# Tuning a helical minibinder against a Rap1a domain protein

The starting design is an 85-residue helical minibinder that rests mainly through its first and fourth helices on a Rap1a immunity protein domain-containing protein from an Alphaproteobacteria bacterium.

Target sequence: MPARRHNKRLLILSAVLACLSVPVQAQPAPQPAAPAATASTDPSADPNYQYTAAWLADICRPAVKTWEKTKAGGTVEPHEVKDFEDCMMYLSGFRDGYDYLHKPVENQPIFCIPSEVVTGKLAQAFLSHIDLYADAGAKNIVDGIGAAFGEAYPCPKAK

Starting binder: MSFKEILKKRKKNYEKYLKENKVPKKEQKKIIKVFEEVMDETLKNMDKFFKKKKKIKKLSEDNLINLLDGMFLVNLGRKARKLRR

Here is the predicted structure of the unmutated complex.
Amino acid sequence: MPARRHNKRLLILSAVLACLSVPVQAQPAPQPAAPAATASTDPSADPNYQYTAAWLADICRPAVKTWEKTKAGGTVEPHEVKDFEDCMMYLSGFRDGYDYLHKPVENQPIFCIPSEVVTGKLAQAFLSHIDLYADAGAKNIVDGIGAAFGEAYPCPKAK
Amino acid sequence: MSFKEILKKRKKNYEKYLKENKVPKKEQKKIIKVFEEVMDETLKNMDKFFKKKKKIKKLSEDNLINLLDGMFLVNLGRKARKLRR
């Protein structure tokens, strides 16, 4: 009955910038039914693919492999630089912009990333989410990141 | 709806959000000034994409909004790091 009464707290989701129509009511747990088939087909051929969560995930897969290699003492090769920088700069910028918008309020944000979490860990969390849930890659990029970080880094209980 | 109108709507929603959460007015003005500066930067970035019409003609409206919102957040993040006093 009051389900469509725009519960401001959820709609607000610091989603001022994600101001996409986020479903108002809490959805049931994501269905684990299908394997993550969000791996893109030919990304250059599908204009609806660009700037989806799947699109970013395809950039971040090689970037995370590169990051993991550097943790093991390897170096970034020239051909790896673009995906690595694109992924890491996007996620770090997203996090920092989100944190900036949220810090002046005592609202319940979508996610709460501890300050010590480095961007490589964020990229791993994002990929794990996109690969686990069948529909996650089809979301717009902002909603896909928000869902992934909300799962991996839920906020502490307010009360 | 133009990119400018979309970002103005985002700003209006954020102003309402700050007010509803009783953020002090001085802090509201400071944050909104930064919001507006990042809006202007983001619209310039979108103008560059628009001048490359081939890419924009291929993108769906939802994907264009995704690009706009994502670019704004990333630009805001860069700005926030520089303002980290």

Binder helices 1 and 2 and the loop between them gather around target Tyr100, Leu101, Pro104 and Val105. Helix 4 lies against the target helix bearing Tyr90, Phe94, Asp96 and Gly97, and also reaches target Asn48, Tyr51 and Asn140.

All structures and effects here are computational predictions, untested in the lab. Each candidate is compared with the parent sequence, the best design up to that point, and only an improvement is carried forward.

## 1. Tyr14

Tryptophan in place of Tyr14 gives a poorer predicted binder. The tyrosine rests against target Leu101 and hydrogen-bonds to its backbone. Tryptophan keeps the packing and reaches target His102, but the hydrogen bond disappears, the binder shifts, and its Phe35 leaves target Leu101. The extra ring surface apparently cannot make up for the hydroxyl.

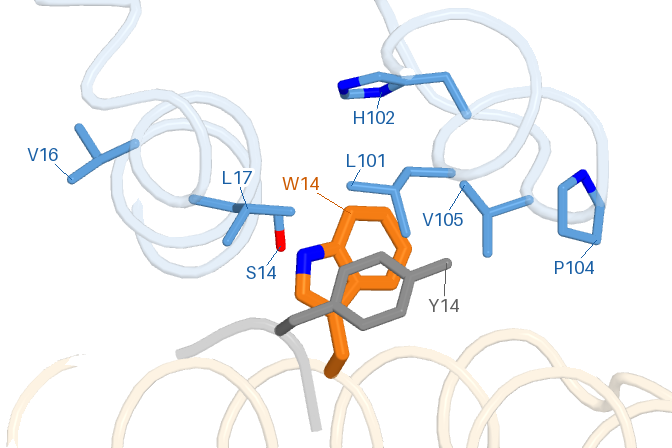
Tryptophan (orange) in place of Tyr14 (gray), with target residues including Leu101 and His102 in blue. Each close-up shows one of several predicted models, with close polar atoms joined by dashes; the discussion ignores those that don't recur across predictions.

## 2. Gly77

Lysine in place of Gly77 is expected to reduce affinity sharply. The glycine sits lightly against target Gly93, Asp96 and Gly97, whereas the lysine variant cannot be placed reliably. Although a nearby aspartate could pair with lysine, the helices probably approach too closely here to admit a long side chain.

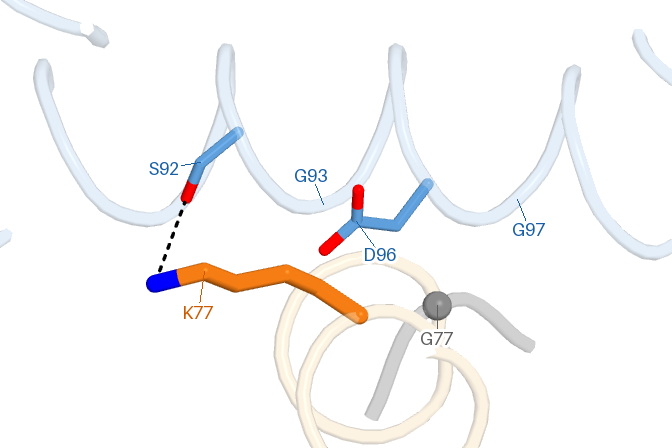
Lysine in place of Gly77, beside target Gly93, Asp96 and Gly97.

## 3. Arg81

With histidine in place of Arg81, the design is predicted to bind much more weakly. Arginine lies against target Asp96 and forms a salt bridge with it. Histidine, shorter and mostly uncharged at neutral pH, only grazes that aspartate, and the binder moves. The charge pair seems to help hold helix 4 in position.

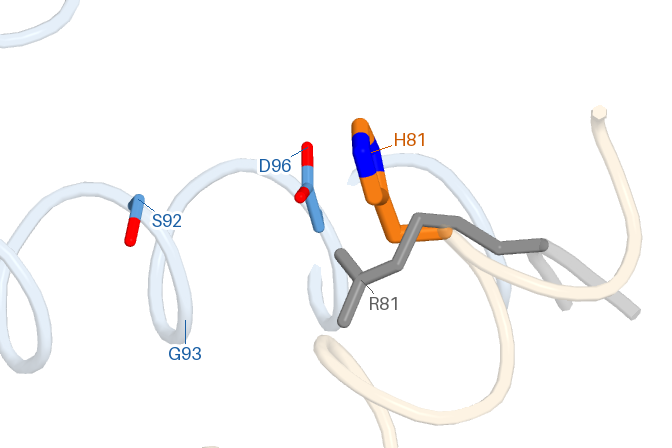
Histidine in place of Arg81, near target Ser92, Gly93 and Asp96.

## 4. Asn21

The predicted effect of leucine in place of Asn21 is strongly negative. Asparagine contacts target Val105, but with leucine no convincing binding arrangement emerges. That contact does not explain the result, since leucine would normally suit a valine neighbour.

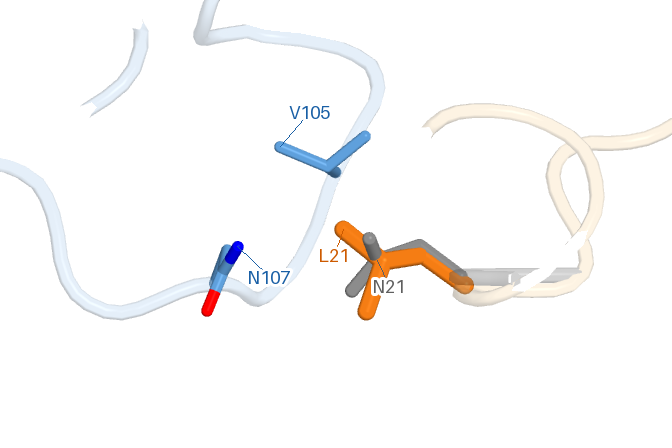
Leucine in place of Asn21, with target Val105 and Asn107.

## 5. Val23

Methionine in place of Val23 makes a poorer predicted binder. Both side chains meet target Pro104 from the binder loop, but the complex rearranges. Some packing is gained elsewhere, while binder Asn63 loses its hydrogen bond to the backbone of target Asn48. Compact valine may seat the loop better.

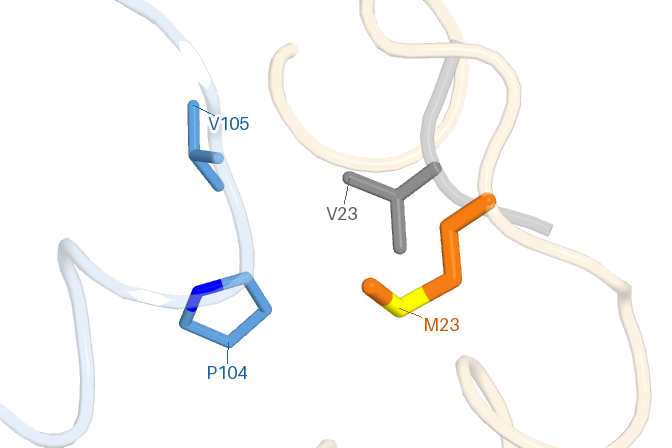
Methionine in place of Val23, next to target Pro104 and Val105.

## 6. Asn21

Phenylalanine in place of Asn21 is expected to reduce affinity greatly. The parent's contact with target Val105 again gives way to an uncertain placement. With two different hydrophobic residues faring alike, this part of helix 1 may need asparagine's polarity or modest size.

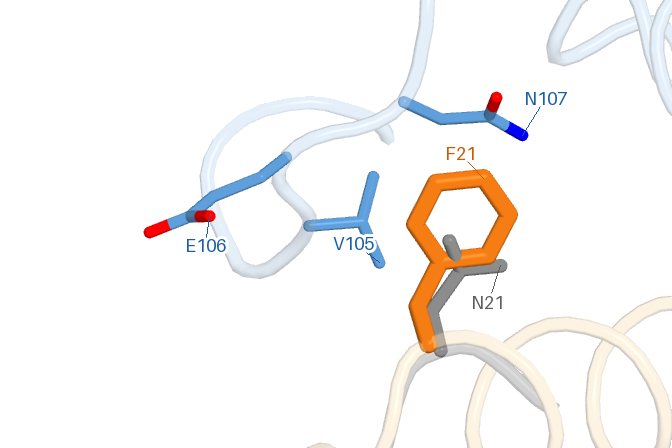
Phenylalanine in place of Asn21, alongside target Val105, Glu106 and Asn107.

## 7. Arg10 and Val74

This candidate combines isoleucine in place of Arg10 with tryptophan in place of Val74, and it is a far poorer predicted binder. In the parent, the arginine lies across target Val16 and Leu17, and the valine meets target Tyr90. The variant yields no dependable complex. Tryptophan could crowd the meeting of the helices, but neither mutation can be blamed separately.

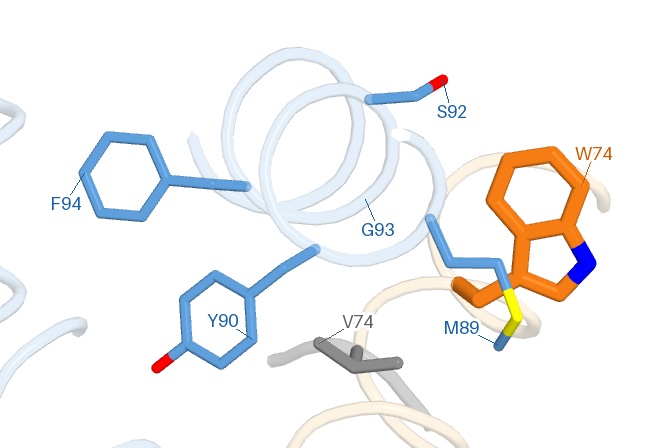
Tryptophan in place of Val74, facing target Tyr90, Gly93 and Phe94.

## 8. Tyr14

Aspartate in place of Tyr14 has a large negative predicted effect. The ring and hydroxyl that engage target Leu101 are gone, and the binder's position becomes uncertain. A short, charged side chain probably suits this greasy patch badly. Together with candidate 1, this suggests a preference for tyrosine.

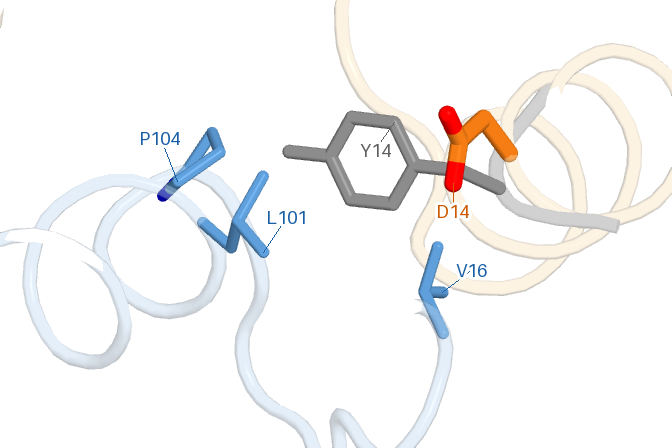
Aspartate in place of Tyr14, with target Val16, Leu101 and Pro104.

## 9. Arg10

With alanine in place of Arg10, the design is predicted to bind more tightly. The residue trades target Val16 and Leu17 for Leu13. Binder Asn63 swaps its bond to the backbone of target Asn48 for one to the side chain and meets target Tyr51, while binder Asn66 gains a hydrogen bond to the backbone of target Ile141. A small nonpolar residue plausibly accommodates the target's leucine-rich segment better. This becomes the parent sequence.

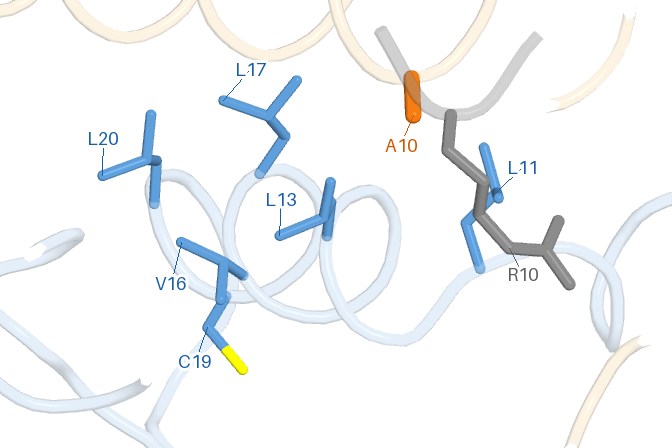
Alanine in place of Arg10, among target Leu13, Val16 and Leu17.

## 10. Glu27

Lysine in place of Glu27 is expected to reduce affinity. The glutamate, on helix 2, only brushes target Pro104, and lysine finds no lasting partner. The binder shifts and picks up contacts with target Leu10 and Ile12. These changes offer no clear reason why reversing the charge hurts.

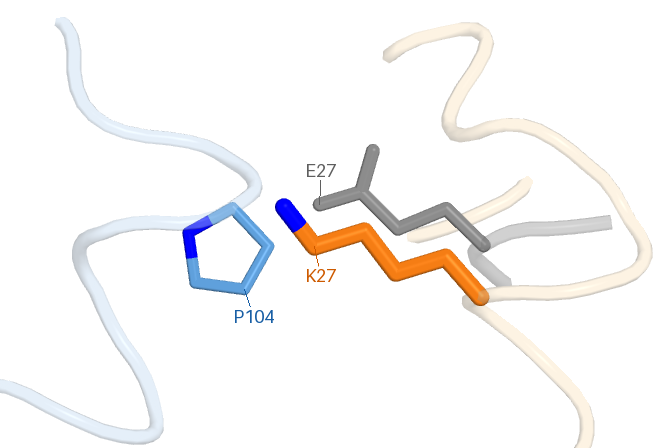
Lysine in place of Glu27, near target Pro104.

## 11. Ile6 and Ser60

Methionine in place of Ile6, together with proline in place of Ser60, gives a better predicted binder. Isoleucine has no persistent target contact, whereas methionine just reaches target Leu13. Serine and proline both skim target Asn48. Longer hydrophobic reach or a stiffer loop before helix 4 could help, but their contributions cannot be separated. Both mutations join the parent sequence.

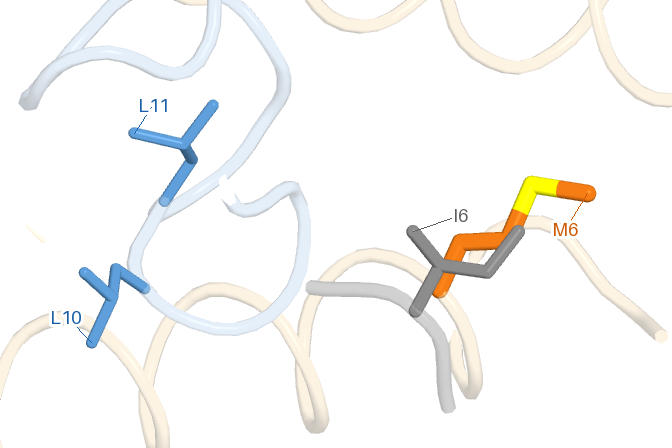
Methionine in place of Ile6, with target Leu10 and Leu11.

## 12. Leu18

The candidate with phenylalanine in place of Leu18 is predicted to bind far more weakly. Leucine makes only glancing contact with target Pro104 and Val105, yet the variant has no trustworthy docking arrangement. The bulkier, rigid ring may crowd that target loop or disturb the binder's own packing.

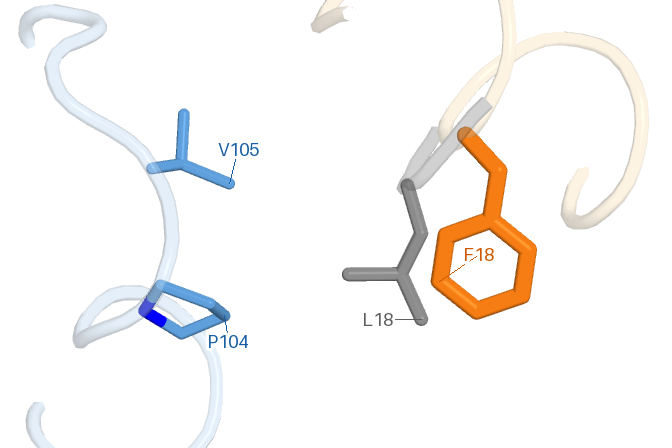
Phenylalanine in place of Leu18, beside target Pro104 and Val105.

## 13. Ala10 and Ala80

For glycine in place of both Ala10 and Ala80, the predicted effect is strongly negative. The alanines nestle against target Leu13 and Tyr100, respectively, and the glycines hardly reach them. The binder shifts, and its Tyr17 loses target His102. Lost methyl packing and glycine's low helix propensity are both plausible causes, with neither site isolated.

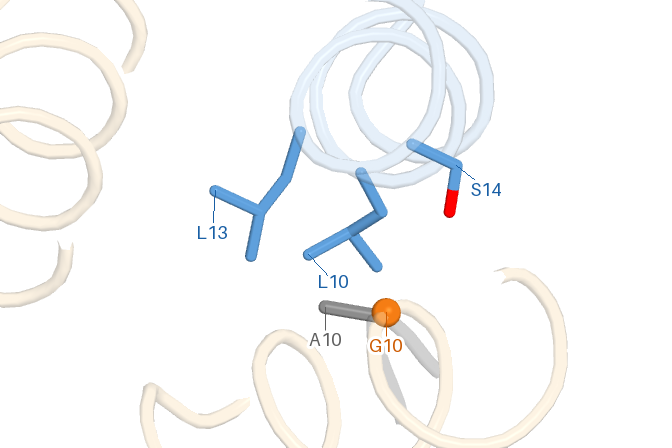
Glycine in place of Ala10, near target Leu10, Leu13 and Ser14.

## 14. Gly70

Leucine in place of Gly70 leaves predicted affinity about the same. Faint contacts with target Tyr90 and Val142 give way to packing against target Ile141 as the binder moves. The added contact may be offset by the cost of making room. The parent sequence keeps glycine.

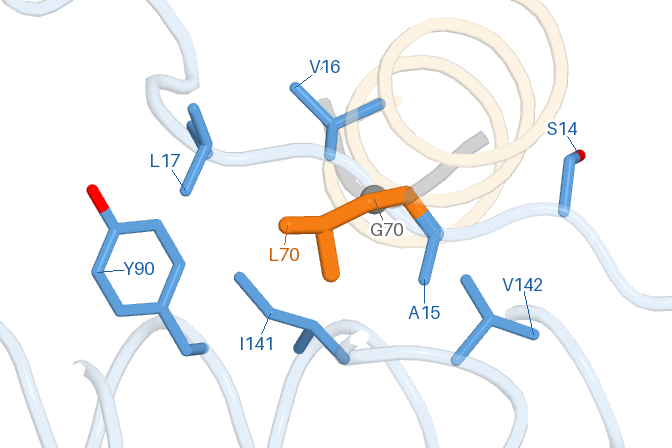
Leucine in place of Gly70, among target Tyr90, Ile141 and Val142.

## 15. Asn66

Glycine in place of Asn66 is expected to enhance affinity. Asparagine presses against target Asn140 and Val142 and hydrogen-bonds to the target backbone at Ile141 and Val142. Glycine keeps only slight contact there, but binder Met6, Tyr14 and Phe35 gain packing with target Ile12, Leu17 and Leu13, respectively. Removing the side chain may let the wider hydrophobic interface settle, outweighing the lost bonds. The mutation enters the parent sequence.

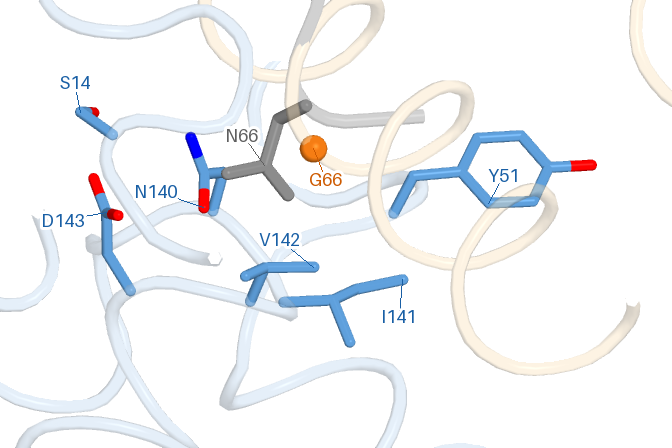
Glycine in place of Asn66, beside target Asn140, Ile141 and Val142.

## 16. Asn13 and Asp62

Aspartate in place of Asn13 and glutamate in place of Asp62 have a roughly neutral predicted effect together. Binder position 13, previously without a stable partner, gains a salt bridge to target Arg9. Glutamate preserves the hydrogen bonds to target Asn140 but remains near the like charge of target Asp143. The packing gained in candidate 15 disappears, possibly cancelling the new charge pair. Neither mutation is kept.

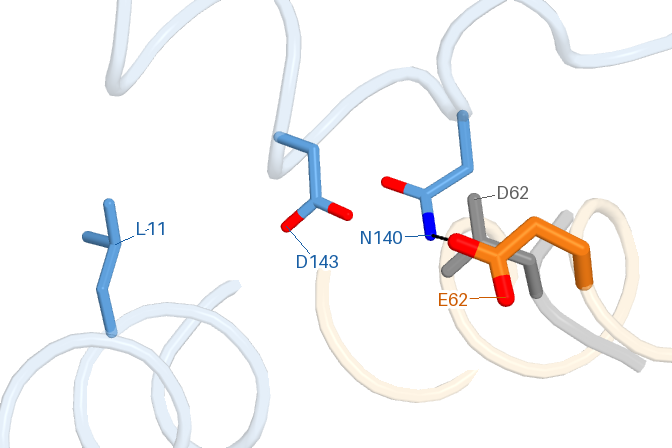
Glutamate in place of Asp62, with target Leu11, Asn140 and Asp143.

## What the predictions favor

The best design is candidate 15, a far better predicted binder than the start. It carries methionine in place of Ile6, alanine in place of Arg10, proline in place of Ser60 and glycine in place of Asn66, and its interface is modelled with confidence.

Final binder: MSFKEMLKKAKKNYEKYLKENKVPKKEQKKIIKVFEEVMDETLKNMDKFFKKKKKIKKLPEDNLIGLLDGMFLVNLGRKARKLRR

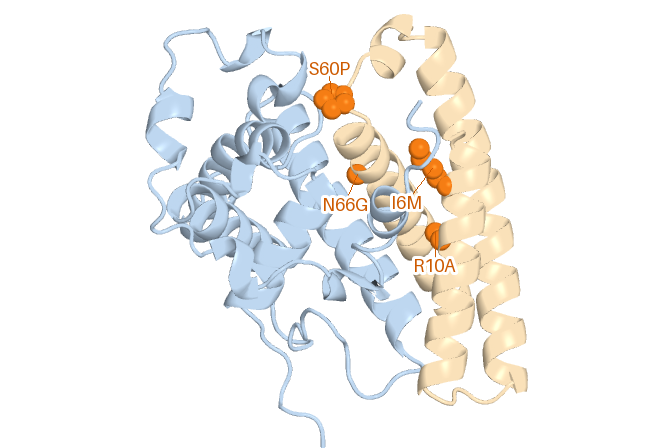
The whole final complex, with the target pale blue, the binder pale orange and side chains that differ from the start as orange spheres.

The predictions favor a broad hydrophobic face. Binder Met6, Ala10, Phe35, Ile65 and Phe72 cover target Ile12 and Leu13, while binder Leu73, Val74, Leu76 and Ala80 follow the target helix from Tyr90 to Leu101. Binder Phe49, Leu59 and Leu67 surround target Tyr51. Many of these positions are never varied, so their roles rest on modelled contacts alone.

Specific polar interactions appear to anchor that face: tyrosine at binder position 14 for the backbone of target Leu101, and arginine at binder position 81 for target Asp96. Elsewhere on the binder, the predictions favor alanine at 10, glycine at 66 and 77, and the original Leu18, Asn21, Val23 and Glu27 around the target's Pro104 loop.

They argue against added bulk or reversed charge beside that loop, a long side chain opposite target Gly93 and Gly97, and stripping binder Ala10 and Ala80 to glycine together. This target appears to reward side chains that let the whole interface fit, even at the cost of local hydrogen bonds.